# Mutations in a minibinder against MraZ

The target is the transcriptional regulator MraZ from Verrucomicrobiota.

Target sequence: MADGAPKRNRYVSTFRHKVDEKRRVQVPSEWRAKDQKEAEFTLILWPHNDRPDSCLMVMPPDVAEDFIAKLNALPYGGPEGEAIRADMAANAAVVTPDSVGRIAIPEWMAERIGVTSSSNAVLSGMWDRFQIWHPERYDETRAAVKAVASSAFRKLI

Starting binder sequence: MFSEKDLKYFRKTYGAVLGKIFLSAAKKGKLDVFHNENGEEIPLTEETIKQIEEVVEEWEKEEEEQ

In silico complex, binder last:
């Protein structure tokens, strides 16, 4: 392990930030390493438990590239693969954080996930990527996620 | 090589936004092939990547002009 190497899988923990009048939300300073330049994030409208547009999945460039590789590998001619590709193409955007690390959520995406300038947003880490949620929607799903995770930890030990 | 039909299918599948990410992944060797509409594997070489790059640049301009 080399000293000073960039850290990987930095998106851990959960943060709550206000969404400003220009639909900007702060990327937490804990997720912004000094040795990493401003990265384009790929935002994708993401379903949860069969509900479309539940949150935004936010991917840094290398993760977005890996995601595209997975889309490319889906079975040809299958109705699920074609549906996923078409849906992702229609429901993706790329944003670059400003000089202080805020990302502006496109209005059409913010409307779909219910995040407005009058609300807070939850940024939920997922190791190599993160999600942006409306707080009430996040809290509604939290108990089920926690229960599944608690059960699954027994398999790690 | 990509045919015009293959490039049209690529645009339908990825569009300009994801197409740029596809190109970035291909240039880094994260992708070896593109699967066209007929299920054929088209190798991602310097030549085919350049084909895609040129059309994605065209698509971006079209989308900006609306």
């Amino acid at each position: 392990m080399a000293d000073g190497a960039p850290k990987r899988n930095r998106y851990v923990s959960t943060f709550r930030h206000k969404v400003d009048e220009k639909r900007r939300v702060q990327v937490p300073s804990e997720w912004r390493a000094k040795d990493q330049k401003e990265a384009e994030f790929t935002l994708i409208l993401w379903p949860h438990n069969d509900r479309p547009d539940s949150c935004l999945m936010v991917m840094p460039p290398d993760v977005a590239e890996d995601f595209i590789a997975k889309l490319n590998a889906l079975p040809y001619g299958g109705p699920e693969g074609e549906a996923i590709r078409a849906d992702m193409a229609a429901n993706a955007a790329v944003v670059t954080p400003d000089s202080v690390g805020r990302i502006a959520i496109p209005e059409w995406m913010a409307e779909r996930i219910g995040v407005t300038s009058s609300s807070n947003a939850v940024l939920s880490g997922m190791w190599d990527r993160f999600q942006i949620w409306h707080p009430e929607r996040y809290d509604e799903t939290r108990a089920a996620v926690k229960a599944v995770a608690s059960s699954a930890f027994r398999k790690l030990i | 090589m990509f045919s015009e039909k293959d490039l049209k299918y690529f645009r339908k599948t990825y569009g300009a936004v994801l197409g740029k990410i596809f190109l970035s992944a291909a240039k880094k060797g994260k992708l070896d092939v593109f699967h066209n509409e007929n299920g054929e594997e088209i190798p991602l070489t310097e030549e085919t990547i350049k084909q895609i790059e040129e059309v994605v640049e065209e698509w971006e301009k079209e989308e900006e002009e609306q």

All structures and binding outcomes described here are computed, and none has been measured.

## The helices and adjoining loops

The first design combines the binder mutations Tyr14→Ile, Leu31→Val and Asn38→Leu. Originally, Tyr14 in helix 1 rests on target Ile68 and Leu71. In the loops, Leu31 meets target Ala69 and Asn72, and the Asn38 backbone hydrogen-bonds to target Tyr76. Predicted affinity is about the same, so the starting design stays. Val31 keeps the same partners, Ile14 only grazes target Ala89, and Leu38 has no lasting contact, suggesting that the lost interactions contribute little.

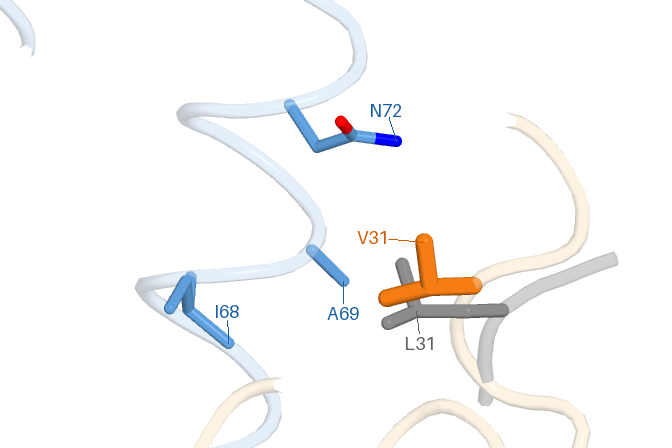
Binder Leu31→Val, with the old side chain in gray, the new one in orange, and target Ile68, Ala69 and Asn72 in blue. Only one of the repeated predictions is pictured each time, with dashes for its possible hydrogen bonds; a bond that most other predictions lack is treated as absent in the text.

Ser24→Arg changes a helix 2 residue that touches and hydrogen-bonds to target Glu65. The design ranks better and becomes the best design so far. Arg24 still lies against that glutamate and forms salt bridges with both it and target Glu40. A longer polar side chain probably reaches this acidic surface more easily than serine does.

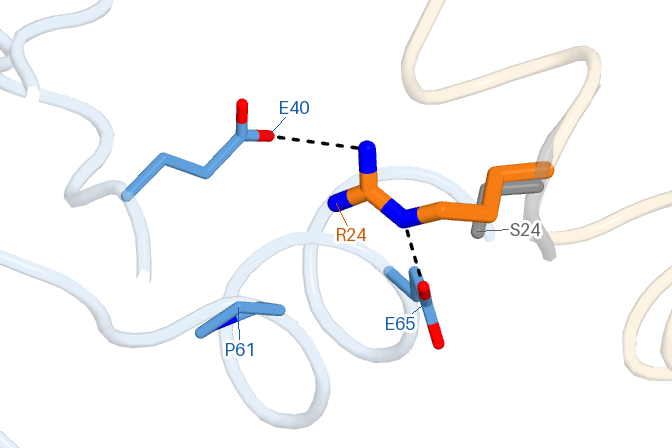
Binder Ser24→Arg beside target Glu40, Pro61 and Glu65.

Tyr14→Leu replaces a ring that, in the Arg24 design, only brushes target Leu71, Asn72 and Ala89. The ranking hardly moves, and tyrosine is retained. Leu14 skims target Ala89. Elsewhere, binder Tyr9 meets target Glu82 and binder His35 meets target Asn72, while binder Glu37 approaches the like-charged target Glu82. Exchanging one lightly engaged side chain for another seems to matter little.

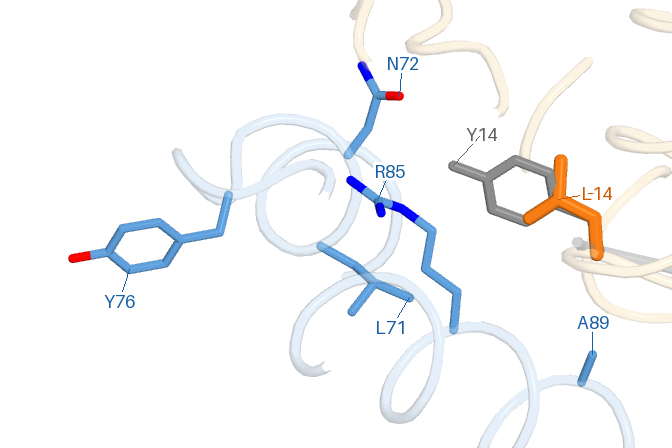
Binder Tyr14→Leu with target Leu71, Asn72, Tyr76, Arg85 and Ala89.

## The target-facing side of helix 2

Leu18→Gly alters a binder residue seated among target Ile68, Met88, Ala89 and Ala92. Predicted affinity is lower, and the mutation is dropped. Glycine retains only a glancing contact with target Ile68. It probably leaves this nonpolar patch uncovered, and its flexibility may also weaken the helix.

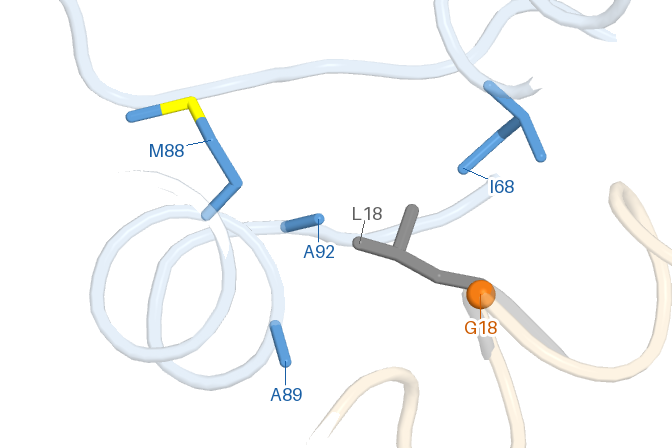
Binder Leu18→Gly among target Ile68, Met88, Ala89 and Ala92.

The next design carries Ile21→Met, Phe22→Trp and Lys30→Glu. Binder Ile21 lies against target Thr42, Ala64, Glu65 and Ile68, and binder Phe22 against target Ile68 and Asn72. Lys30, in the following loop, forms salt bridges with target Glu65 and Asp66 and hydrogen-bonds to the backbone of target Asp62. This design ranks far worse and is discarded. No reliable bound arrangement is predicted, so its contacts are unknown. Charge repulsion at Glu30 and crowding by Met21 or Trp22 are plausible causes that cannot be separated.

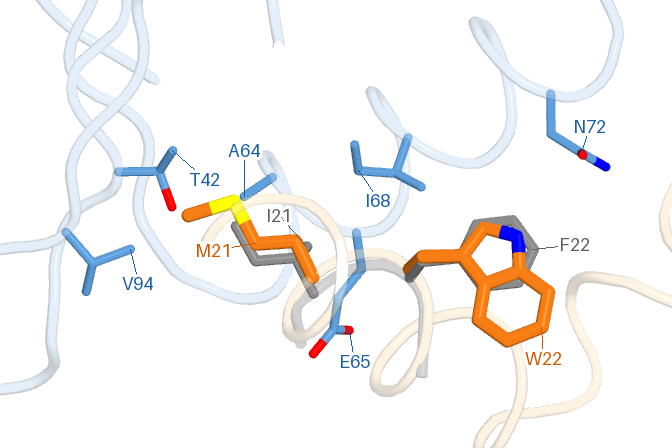
Binder Ile21→Met and Phe22→Trp, laid onto the earlier design's pose, with target Thr42, Ala64, Glu65, Ile68, Asn72 and Val94.

Lys28→His exchanges a helix 2 lysine that forms salt bridges with target Asp62 and Glu65. Predicted affinity is essentially unchanged, and lysine stays. His28 touches and hydrogen-bonds to target Glu65, while binder Arg24 gains a hydrogen bond to the backbone of target Pro61. These interactions may compensate, or the original salt bridges may add little.

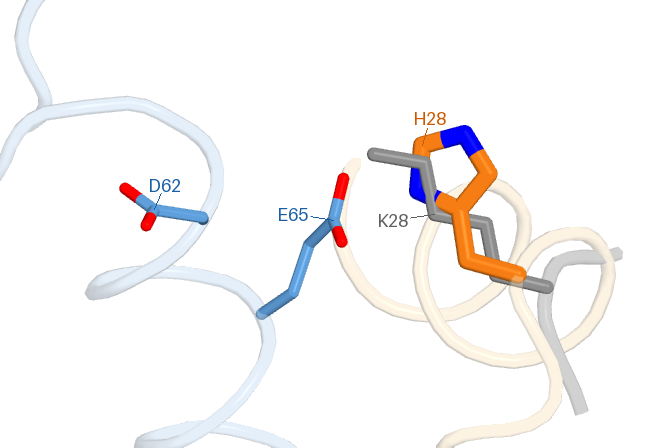
Binder Lys28→His beside target Asp62 and Glu65.

Ile21→Asp acts alone on the binder side chain lodged against target Thr42, Ala64, Glu65 and Ile68. The result is a far poorer predicted binder, and isoleucine is kept. The variant cannot be placed on the target with confidence. Aspartate would bring a negative charge into a largely nonpolar site beside target Glu65, probably adding repulsion while sacrificing hydrophobic contact.

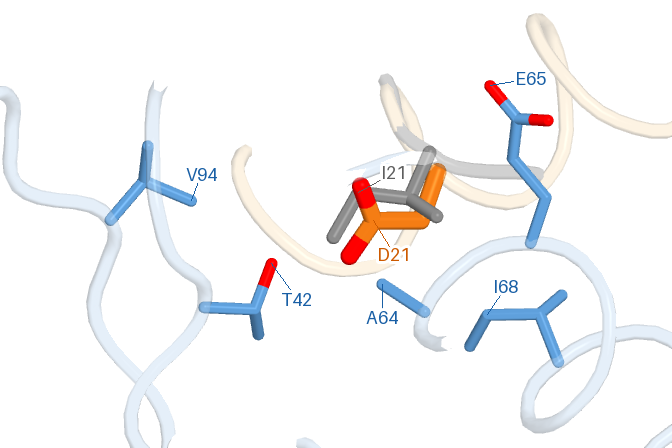
Binder Ile21→Asp, laid onto the earlier design's pose, with target Thr42, Ala64, Glu65, Ile68 and Val94.

## Strand 1 and the acidic patch

His35→Lys changes a residue of binder strand 1 that leans on target Tyr76. Predicted affinity is higher, so Lys35 joins Arg24 in the best design so far. Its backbone hydrogen-bonds to target Asn72, and it also bonds to the backbone of target Ala73 and Leu74. Elsewhere, binder Thr13 gains a backbone-to-backbone hydrogen bond with target Ala89, and binder Val17 reaches target Val94. A flexible amine suits exposed backbone carbonyls, although the gain could also reflect these wider adjustments.

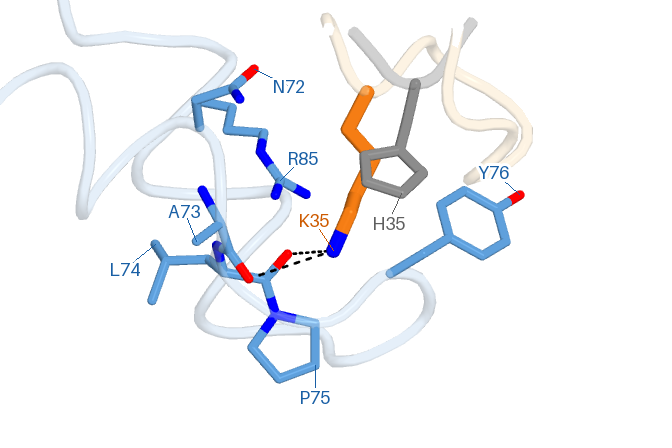
Binder His35→Lys with target Asn72, Ala73, Leu74, Pro75, Tyr76 and Arg85.

Arg24→Ser restores the starting residue where arginine pairs with target Glu40 and Glu65. The design ranks worse, and Arg24 remains. Serine touches and hydrogen-bonds to target Glu65 alone, again consistent with its being too short to engage this surface fully.

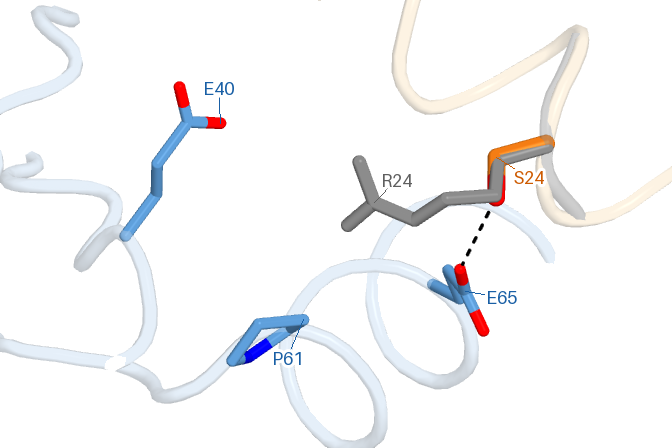
Binder Arg24→Ser beside target Glu40, Pro61 and Glu65.

## Helix 1 and its surroundings

Thr13→Asn replaces a helix 1 residue that touches target Arg85 and shares a backbone hydrogen bond with target Ala89. It ranks about level with the best design so far and is not adopted. Asn13 hydrogen-bonds to target Arg85, which binder Tyr14 now touches, and binder Tyr9 bonds to target Glu82. However, binder Val17 leaves target Val94, and binder Lys35 loses its bonds to target Asn72 and Leu74. The gains and losses may cancel.

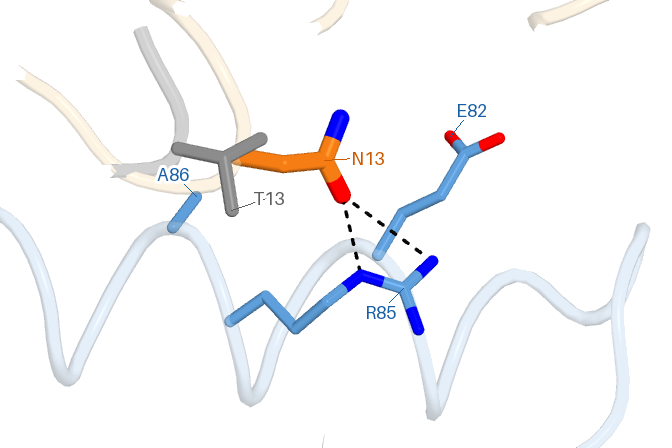
Binder Thr13→Asn with target Glu82, Arg85 and Ala86.

Thr13→Asn is next combined with Tyr14→Phe and Phe34→Trp. Beforehand, binder Thr13 contacts target Arg85 and Ala89, Tyr14 rests on target Ile68 and Leu71, and Phe34 in strand 1 just reaches target Asn72. The combination is a better predicted binder, and all three mutations are carried forward.

Trp34 lies against target Tyr76 and hydrogen-bonds to it, Asn13 touches the same ring and bonds to target Arg85, and Phe14 meets target Ile68 and Arg85. Binder Tyr9 also settles against target Tyr76, bonding to target Glu82 and the Gly77 backbone. Binder Val17 loses target Val94, and binder Lys35 loses its bonds to target Asn72 and Ala73. Enclosing target Tyr76 may explain the gain, since tryptophan offers both a broad ring and a hydrogen-bond donor. No single mutation can be credited, however, and Asn13 alone makes little difference.

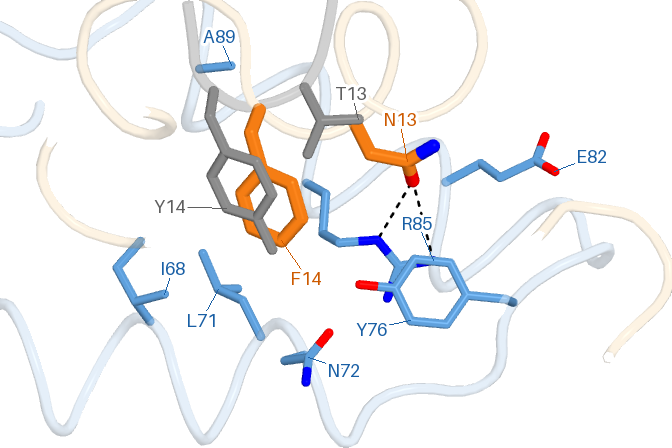
Binder Tyr14→Phe and Thr13→Asn with target Ile68, Leu71, Asn72, Tyr76, Glu82, Arg85 and Ala89.

## The central face and the periphery

Val17→Tyr, Phe22→Leu and Leu31→Ala are introduced together. In helix 2, Val17 sits on target Ala92 and Ala93 and Phe22 on target Ile68 and Asn72, while loop residue Leu31 covers target Ala69 and Asn72. Predicted affinity is far lower, and none is kept. The complex is too uncertain for contacts to be assigned. Tyrosine may be too bulky at position 17, and the smaller residues at 22 and 31 may leave gaps, but their separate effects are unknown.

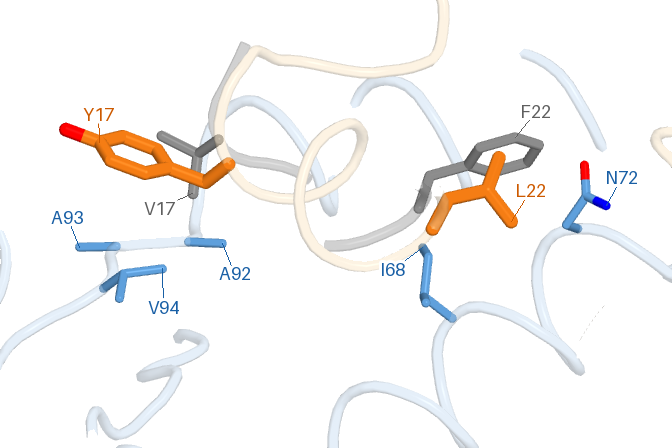
Binder Val17→Tyr and Phe22→Leu with target Ile68, Asn72, Ala92, Ala93 and Val94.

Glu46→Asp shortens a residue in binder helix 3 that has no persistent contact with the target. The design ranks about the same, leaving Glu46 in place. Aspartate is equally unengaged and preserves the charge, which probably accounts for the result.

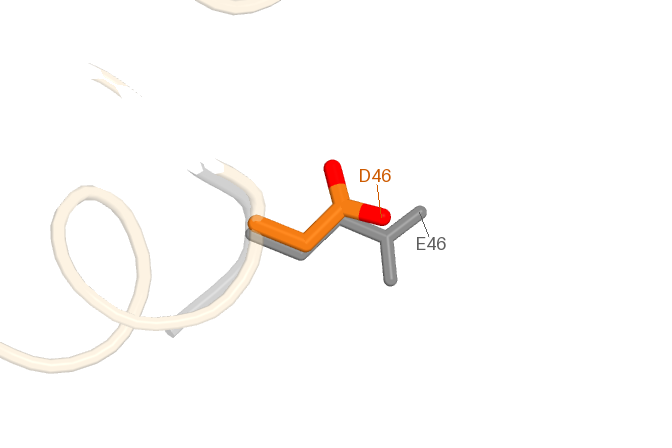
Binder Glu46→Asp, with no target residue near enough to be drawn.

Val33→Ile enlarges a strand 1 residue whose backbone hydrogen-bonds to target Asn72. Predicted affinity holds steady, and valine stays. Ile33 makes the same bond, as expected when a backbone interaction is presented by a similar β-branched residue.

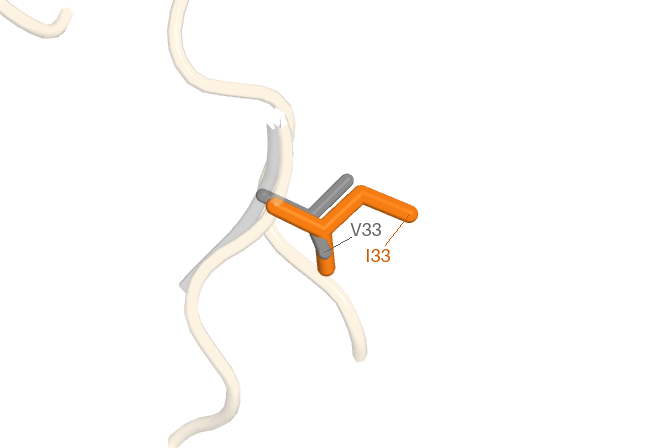
Binder Val33→Ile, with no target residue within drawing range.

## Helix 2 and the acidic patch

Arg24→Lys replaces the binder arginine, which now forms salt bridges with target Glu40 and Glu65 and both touches target Pro61 and bonds to its backbone. The variant is a comparable predicted binder, and arginine is retained. Lys24 keeps the salt bridge to target Glu40 and lies against target Glu65, so arginine's additional interactions appear dispensable.

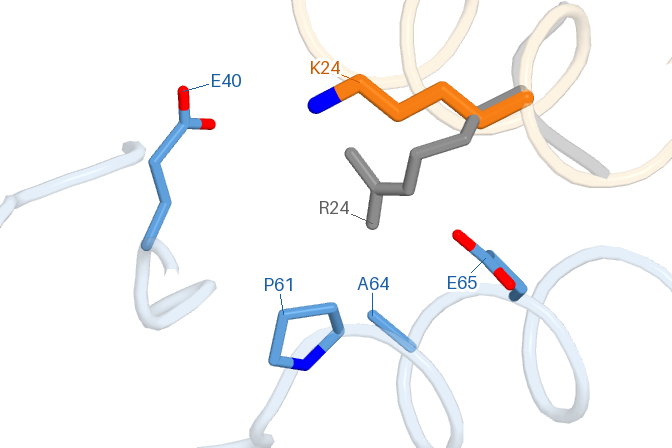
Binder Arg24→Lys with target Glu40, Pro61, Ala64 and Glu65.

Another design combines Leu18→Ile, Arg24→Tyr and Lys30→Leu. Binder Leu18 occupies the patch formed by target Ile68, Met88, Ala89 and Ala92, Arg24 pairs with target Glu40 and Glu65, and Lys30 pairs with target Glu65 and Asp66. The design ranks far worse and is set aside. It has no dependable predicted placement. Removing positive charges opposite the acidic patch may contribute, as may a poorer fit of β-branched isoleucine, but neither effect is isolated.

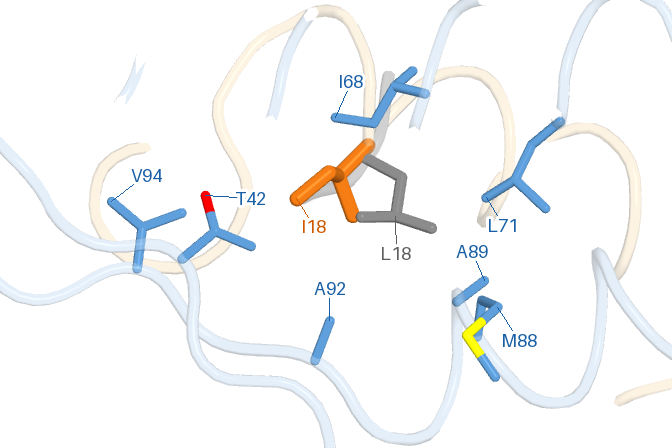
Binder Leu18→Ile with target Thr42, Ile68, Leu71, Met88, Ala89, Ala92 and Val94.

Arg24→Asn puts a neutral amide at the binder position that contacts target Glu40, Pro61 and Glu65. Predicted affinity is about the same, and Arg24 stays. Asn24 simply rests against target Glu65, without salt bridges. Charge at this position therefore seems unnecessary in this design. The contacts do not explain why asparagine matches arginine when serine does not, though serine is tested only in earlier backgrounds.

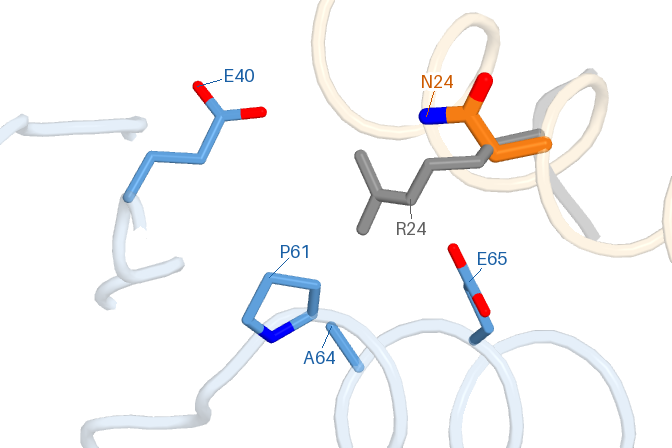
Binder Arg24→Asn with target Glu40, Pro61, Ala64 and Glu65.

## The whole interface

The best design overall carries Thr13→Asn, Tyr14→Phe, Ser24→Arg, Phe34→Trp and His35→Lys. It ranks far better than the starting design, and its interface is predicted with confidence.

Final binder sequence: MFSEKDLKYFRKNFGAVLGKIFLRAAKKGKLDVWKNENGEEIPLTEETIKQIEEVVEEWEKEEEEQ

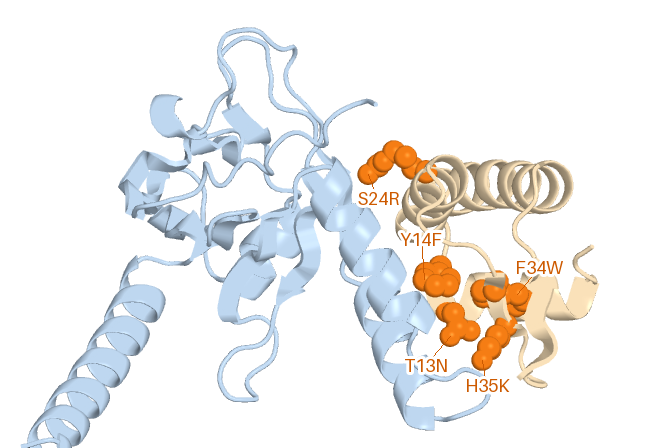
The final complex, with the target in pale blue, the binder in pale orange and the side chains that differ from the start as orange spheres.

The predictions favor a hydrophobic face on binder helix 2, with Val17, Leu18, Ile21 and Phe22 covering the target surface around Ile68 and Ala92. The evidence is most direct for Leu18 and Ile21, since positions 17 and 22 change only in combinations.

Opposite target Glu40, Asp62, Glu65 and Asp66, they favor basic or polar side chains. Arginine, lysine and asparagine all serve at binder position 24, and lysine or histidine at 28. Binder Lys30 is prudent to keep, because both combinations that replace it rank far worse.

Around target Tyr76 and Arg85, the favored arrangement mixes aromatic rings and hydrogen-bond donors: binder Asn13, Phe14 and Trp34 as a set, alongside Tyr9, with lysine preferred to histidine at 35. Conservative changes at binder positions 33 and 46 offer no predicted gain. The choices to avoid in the binder are glycine at 18, serine at 24 and especially aspartate at 21, and the predictions also caution against changing several of the contacts along helix 2 and its following loop at once.